# Designing an antibody Fv against an Iapetusvirus virion structural protein

Target, a virion structural protein from Iapetusvirus: MSEVNTLMVNPGSAWYYRPSWYATIEDHMYLFRDTTNSELVTVADIDRHRYEADFYGYLRDVHEIKQPQYWYVILRTNHMTSPQEFGADNQAIYLPKTAVVDRVMELFKTAKGIG

Starting Fv, with each chain numbered sequentially: VH: QVQLQESGPGLVKPSETLSLTCTVSGGSISNSSYYWGWIRQPPGKGLEWIGSIQHSGSTNYNPSLKSRVTISVDTSKNQFSLKMNSMTAADTAVYYCARRDPGFGPIGDHFFFGAFEYWGQGTLVTVSS VL: QSALTQPPSVSGAPGQRVAISCTGSSADVLDDAFVHWYQQLPRTAPKLLIYGNNKRPSGVPDRFSGSQSGTSASLVITGLQPEDEADYFCQSIDDDLDGGVFGTGTKVTVL

All structures and binding outcomes here come from computational prediction rather than measurement.

## Candidate 1

Problem: Will heavy-chain R100Q and P102M, with light-chain F34Y and D95Y, let the binder engage the target more strongly? Neither heavy-chain residue makes steady contact. F34 rests on target P19 and Y22, and D95 grazes target S13, A14 and R18.

Solution: Yes, more strongly, by prediction, and this becomes the parent sequence. Light-chain Y95 packs on target A14, W15 and R18 and hydrogen-bonds to W15 through its backbone, while Y34 keeps the old packing. Heavy-chain M102 brushes target Y17. The added aromatic surface at 95 plausibly helps, though the mutations are tested together.

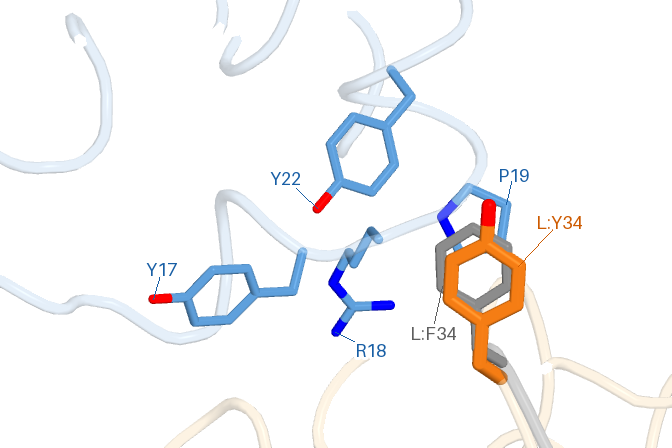
Light-chain F34Y, old side chain gray and new orange, with target Y17, R18, P19 and Y22 in blue. These views use one predicted model apiece and draw its polar contacts as dashes; the text counts only contacts that most of the models share.

## Candidate 2

Problem: Would you expect heavy-chain S32G to loosen the binder's hold? S32 packs on target Y56, and its backbone hydrogen-bonds to target D54.

Solution: No, the predicted hold tightens, so G32 is carried forward. The backbone bond survives, and heavy-chain S30 and Y35 gain hydrogen bonds to target R60 and S13, respectively. Removing the side chain may let the loop settle more comfortably.

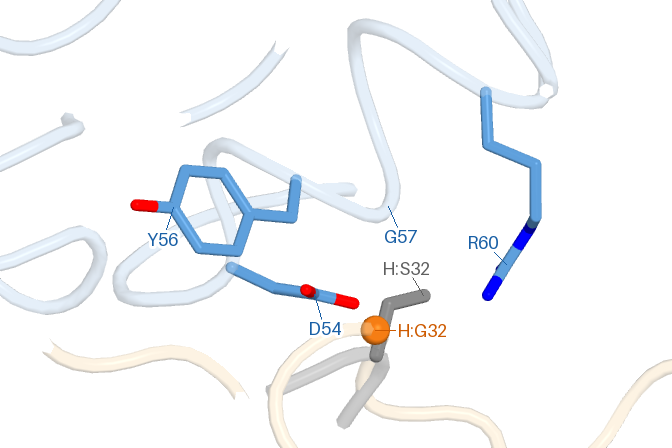
Heavy-chain S32G beside target D54, Y56, G57 and R60.

## Candidate 3

Problem: Do heavy-chain G32N, Y34M and I107V, with light-chain I93L, sacrifice binding strength? G32 and Y34 hydrogen-bond to target D54 and Q84, respectively. I107 lies against target R76 and T81, and I93 skims target A14.

Solution: Yes, much predicted strength is sacrificed. Heavy-chain N32 bonds to target D54 and R60, and V107 and light-chain L93 keep their partners. But methionine cannot replace tyrosine's hydroxyl bond to Q84, and the bonds gained with G32 vanish. Either loss could contribute.

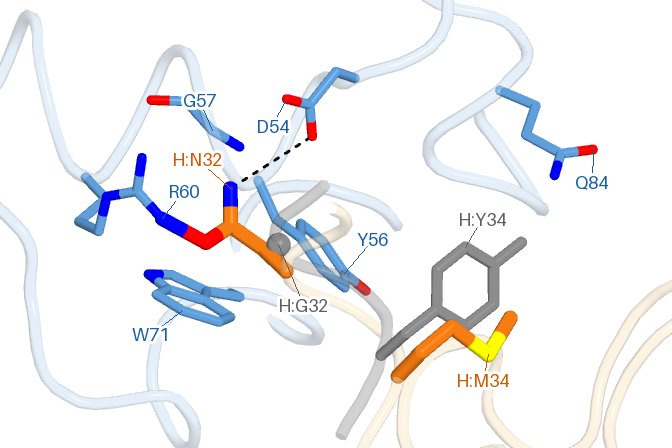
Heavy-chain G32N and Y34M near target D54, Y56, R60 and Q84.

## Candidate 4

Problem: What does heavy-chain I107P do to affinity? I107 packs against target R76 and T81.

Solution: It lowers predicted affinity sharply. P107 makes no steady contact, and heavy-chain F104 moves from target P83 toward Y17 and P68. Proline probably both removes useful packing and bends the loop.

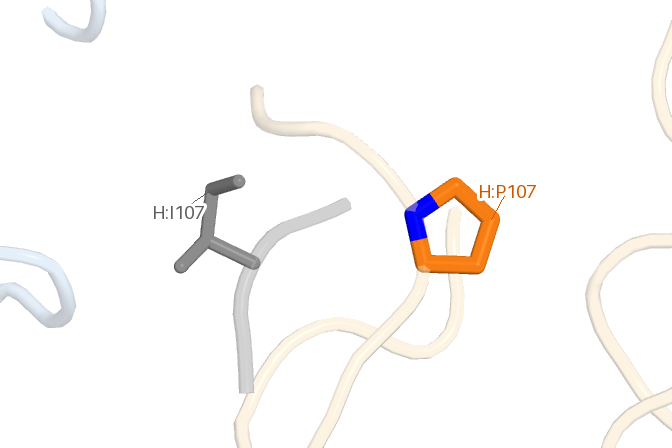
Heavy-chain I107P, with the old binder laid onto the new pose and no target residue close enough to draw.

## Candidate 5

Problem: Does binding rise after heavy-chain F113I and light-chain D32Y, Y34M and Y95W? F113 grazes target Y22. D32 forms salt bridges with target R18 and K112 and hydrogen-bonds to S20. Y34 covers target P19 and Y22, and Y95 covers A14, W15 and R18.

Solution: No, predicted binding falls steeply, and the binder cannot be placed reliably. With no contacts to read, the cause is uncertain, but losing light-chain D32's charge between two basic residues is a natural suspect.

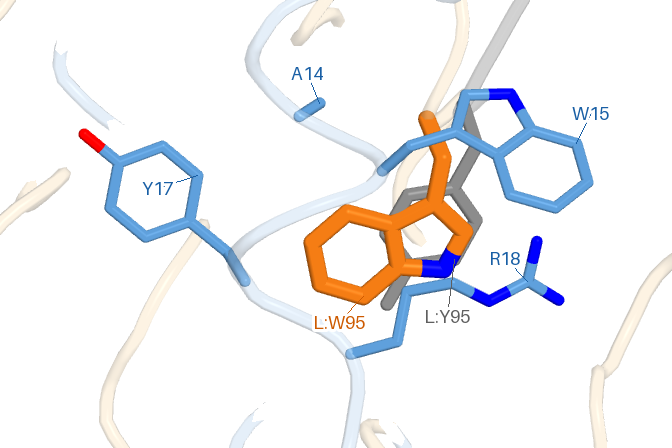
Light-chain Y95W, laid onto the parent's pose, beside target A14, W15, Y17 and R18.

## Candidate 6

Problem: Could you tell me whether heavy-chain Y35F and light-chain D31G, D32Q and D98E improve affinity? Y35 hydrogen-bonds to target S13, and D31's backbone to target R18. D32 engages target R18, S20 and K112, while D98 bonds to target S13 and A14.

Solution: No, predicted affinity drops greatly. Heavy-chain F35 and light-chain G31 lose contact. Neutral light-chain Q32 still touches R18 but forms no salt bridges, and the longer E98 packs without hydrogen bonding. This polar surface seems sensitive to both charge and reach.

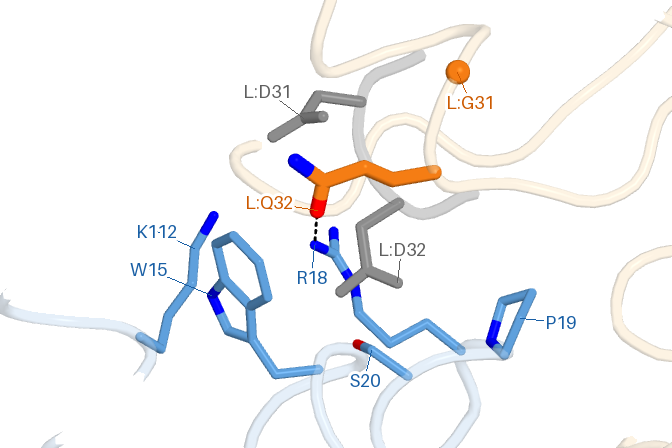
Light-chain D32Q and D31G near target R18, S20 and K112.

## Candidate 7

Problem: Will heavy-chain Y35D, H55S and F112P, with light-chain G100A, let the binder engage more strongly? Y35 hydrogen-bonds to target S13, H55 brushes target R60, and the others make no steady contact.

Solution: Yes, predicted engagement is stronger, and all four mutations enter the parent sequence. Heavy-chain S55 hydrogen-bonds to R60, while D35 gives up S13. Heavy-chain P112 and light-chain A100 stay clear of the target but may stiffen their loops. This candidate cannot apportion the credit.

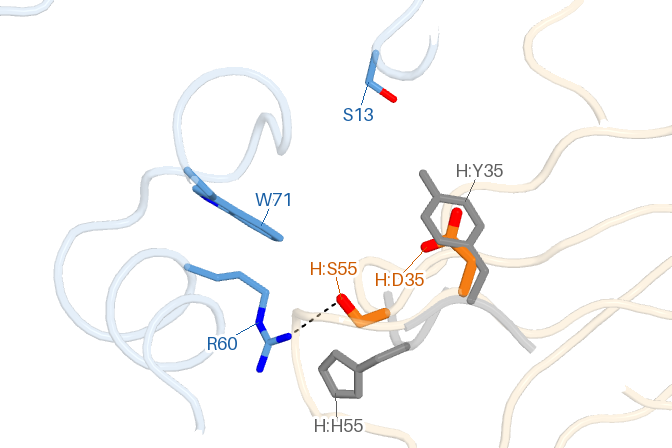
Heavy-chain H55S and Y35D with target S13, R60 and W71.

## Candidate 8

Problem: Would you expect heavy-chain D101N to loosen the hold? D101 has no lasting target contact.

Solution: No, it is predicted to tighten, and N101 is kept. It makes no contact either, although heavy-chain N31 gains a hydrogen bond to the backbone of target A53. The contacts explain little here; removing a charge may favor the loop's bound shape.

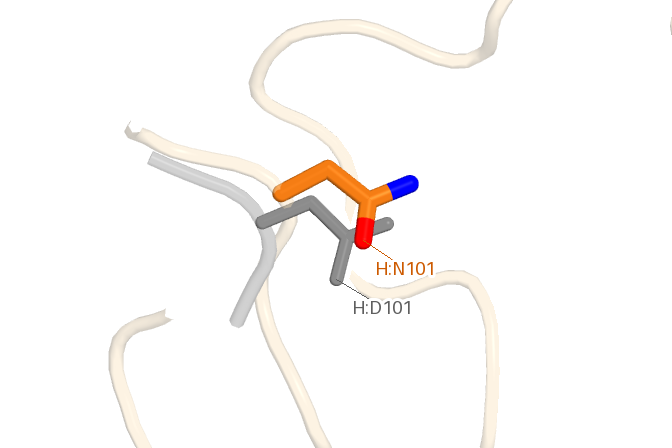
Heavy-chain D101N, with no target residue near enough to draw.

## Candidate 9

Problem: Do heavy-chain Y34S, S55L and P106F, with light-chain D32L, sacrifice strength? Y34 bonds to target Q84, S55 now only skims target R60 and W71, and P106 rests on target Y22. D32 engages target R18, S20 and K112.

Solution: Yes, the predicted loss is large, and no dependable pose emerges. Leucine can supply neither the charge nor the side-chain hydrogen bonds of light-chain D32, though the other mutations may share the blame.

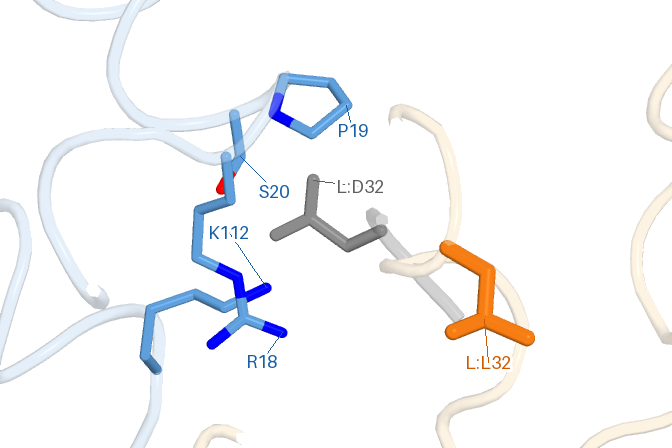
Light-chain D32L, laid onto the parent's pose, beside target R18, P19, S20 and K112.

## Candidate 10

Problem: What do heavy-chain G32S and M102P, with light-chain Y34F and Y95D, do to affinity? G32 bonds to target D54, and M102 packs on target Y17. Y34 covers target P19 and Y22, and Y95 covers A14, W15 and R18.

Solution: These reversions lower predicted affinity markedly, and the pose shifts. Light-chain F34 still packs, but D95 trades packing for a salt bridge to R18, and heavy-chain P102 leaves Y17. Heavy-chain S32's added hydrogen bonds apparently cannot compensate.

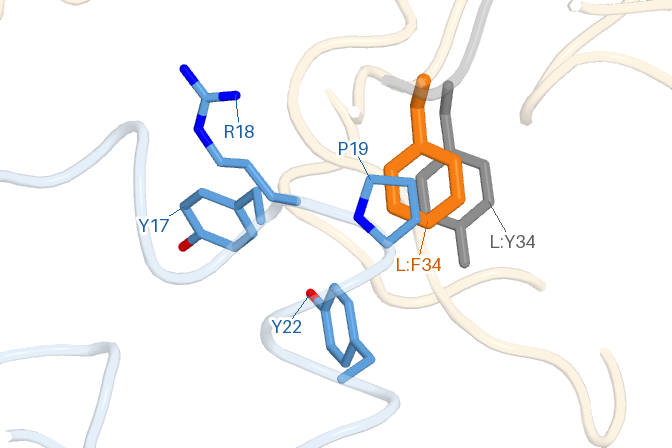
Light-chain Y34F beside target Y17, R18, P19 and Y22.

## Candidate 11

Problem: Does binding rise after heavy-chain S55H, G103P and H110G, with light-chain Y95D? S55 grazes target R60 and W71, G103's backbone bonds to target Y56, and H110 has no steady partner. Y95 packs on target A14, W15 and R18.

Solution: No, modelled binding falls a long way, with a shifted pose. Heavy-chain P103 loses the Y56 bond, and light-chain D95 keeps only a salt bridge to R18. Proline lacks a backbone NH and restricts the turn, so it may distort this loop.

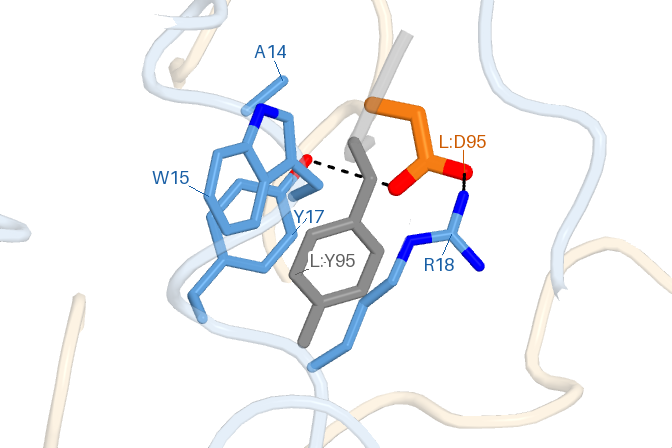
Light-chain Y95D near target A14, W15, Y17 and R18.

## Candidate 12

Problem: Can you say whether light-chain Y34F alone improves affinity? Y34 sits on target P19 and Y22.

Solution: No, predicted affinity is about steady, and the parent sequence keeps Y34. Phenylalanine packs on the same residues, suggesting that the hydroxyl adds little. Heavy-chain N31 and F104 lose their bonds to target A53 and Y22, respectively, at no evident cost.

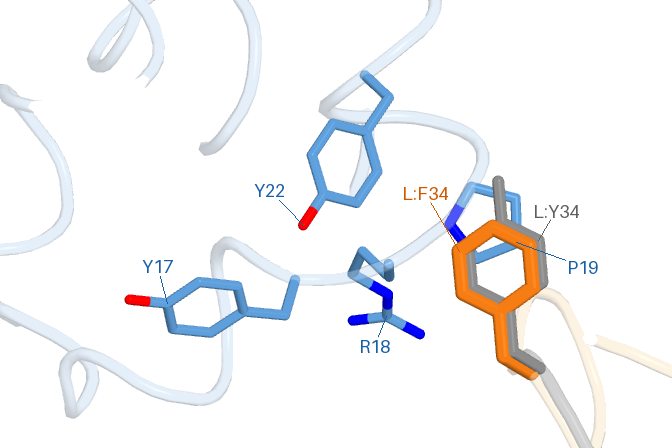
Light-chain Y34F with target Y17, R18, P19 and Y22.

## Candidate 13

Problem: Will heavy-chain S30E and P106I, with light-chain Y95E and D96L, let the binder engage more strongly? S30's backbone bonds to target R60, P106 packs on target Y22, and Y95 covers target A14, W15 and R18. D96 has no steady contact.

Solution: No, far less strongly, by prediction. Heavy-chain E30 preserves the backbone bond, but I106 leaves Y22. Light-chain E95 touches W15 and pairs with R18, yet loses A14. The missing proline and tyrosine rings plausibly outweigh the new salt bridge.

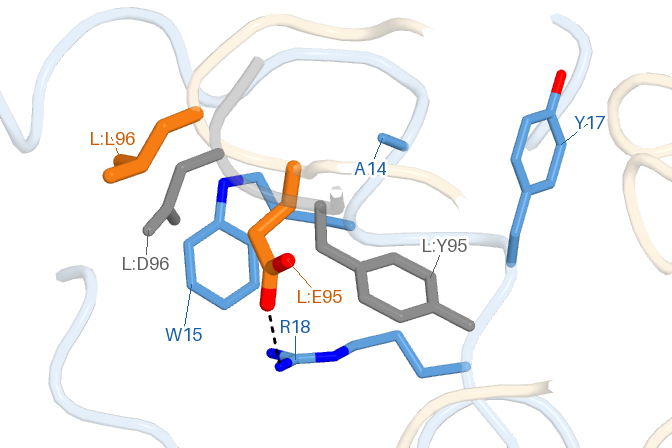
Light-chain Y95E and D96L near target A14, W15, Y17 and R18.

## Candidate 14

Problem: Would you expect heavy-chain S30R, G32Q and S55T, with light-chain I93L, to loosen the hold? The backbones of S30 and G32 bond to target R60 and D54, respectively. S55 skims target R60 and W71, and I93 skims target A14.

Solution: Yes, the predicted hold loosens. Heavy-chain Q32 adds packing on target Y56 and W71, and light-chain L93 reaches target Y17, but heavy-chain R30 and T55 lose R60. Repulsion between the arginines, or bulk at 32, may unseat the loop.

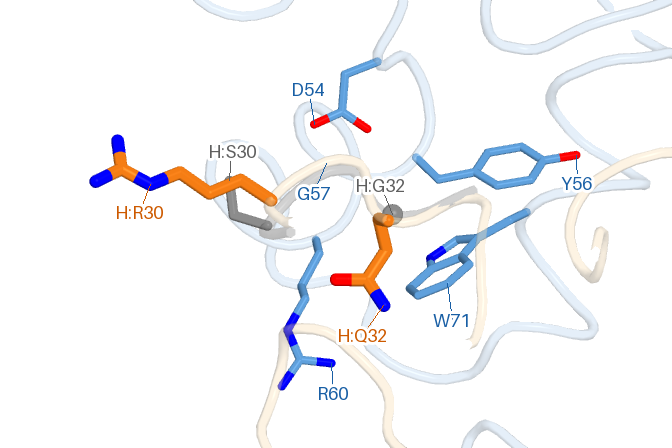
Heavy-chain G32Q and S30R near target D54, Y56, R60 and W71.

## Candidate 15

Problem: Does light-chain Y95D alone sacrifice strength? Y95 lies across target A14, W15 and R18.

Solution: Yes, predicted strength is sacrificed. D95 forms a salt bridge with R18 but loses the packing, and light-chain D31's bond to R18 disappears. This isolated comparison suggests that covering the patch is worth more than pairing with its charge.

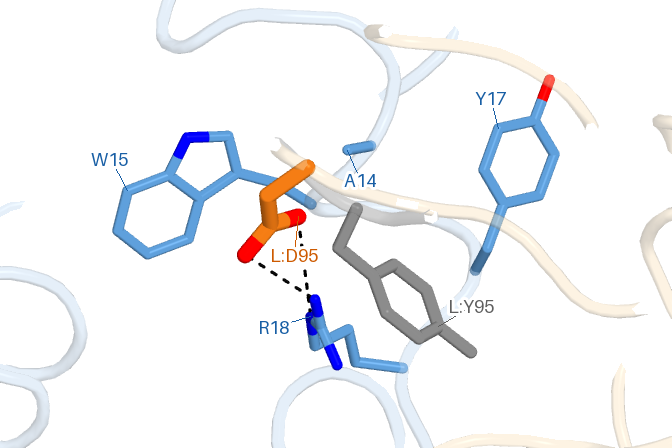
Light-chain Y95D beside target A14, W15, Y17 and R18.

## Candidate 16

Problem: What does heavy-chain P112F do to affinity? P112 makes no steady target contact.

Solution: It lowers predicted affinity drastically, although F112 makes no contact either. Heavy-chain F113 now packs on target A14 and Y17, while heavy-chain M102 loses Y17 and Y34 loses target Q84. Proline probably holds the loop in shape, which may also explain part of candidate 7's gain.

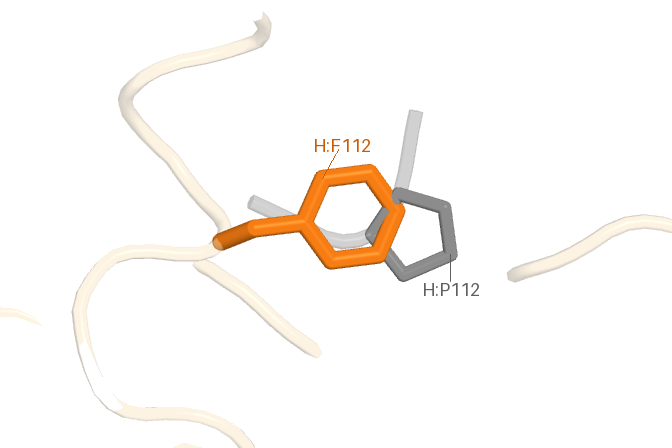
Heavy-chain P112F, with the old binder laid onto the new pose and no target residue within drawing range.

## Candidate 17

Problem: Does binding rise after heavy-chain S56T and G103S, with light-chain Y34K and Y95F? S56 packs on target P68, and G103 bonds to target Y56. Y34 covers target P19 and Y22, and Y95 covers A14, W15 and R18.

Solution: No, computed binding falls heavily. Heavy-chain T56 leaves P68, S103 and light-chain K34 lose contact, and light-chain F95 loses W15. Lysine probably suits the P19 and Y22 rings poorly, though no mutation is isolated.

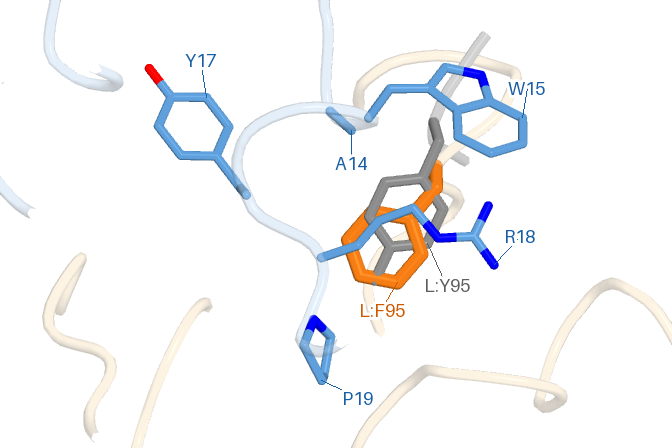
Light-chain Y95F near target A14, W15, Y17, R18 and P19.

## The resulting design

Candidate 8 is the best overall, with a confidently modelled interface and far stronger predicted binding than the start. It carries heavy-chain S32G, Y35D, H55S, R100Q, D101N, P102M and F112P, and light-chain F34Y, D95Y and G100A.

Final sequence: VH: QVQLQESGPGLVKPSETLSLTCTVSGGSISNGSYDWGWIRQPPGKGLEWIGSIQSSGSTNYNPSLKSRVTISVDTSKNQFSLKMNSMTAADTAVYYCARQNMGFGPIGDHFPFGAFEYWGQGTLVTVSS VL: QSALTQPPSVSGAPGQRVAISCTGSSADVLDDAYVHWYQQLPRTAPKLLIYGNNKRPSGVPDRFSGSQSGTSASLVITGLQPEDEADYFCQSIDYDLDGAVFGTGTKVTVL

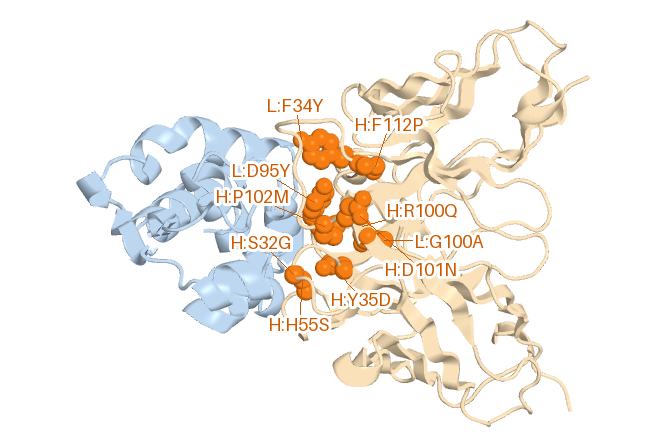
The final complex, target pale blue and binder pale orange, with side chains that differ from the start as orange spheres.

## What this target wants

On the light chain, the predictions favor tyrosine at 95 over target A14, W15 and R18, and tyrosine or phenylalanine at 34 against target P19 and Y22. They also favor aspartate at 32, beside target R18, S20 and K112, and at 98, beside target A14, although these were changed only in combinations.

On the heavy chain, they favor glycine at 32 against target D54, isoleucine at 107 against target T81, and N101 and P112, which seem to act indirectly. Y34 at target Q84, M102 at Y17, G103 at Y56 and P106 at Y22 look worth keeping, on the weaker evidence of grouped mutations.

They disfavor an acid at light-chain 95, loss of charge at light-chain 32, a side chain at heavy-chain 32, proline at heavy-chain 107 and phenylalanine at heavy-chain 112, even where the replacement brings new contacts.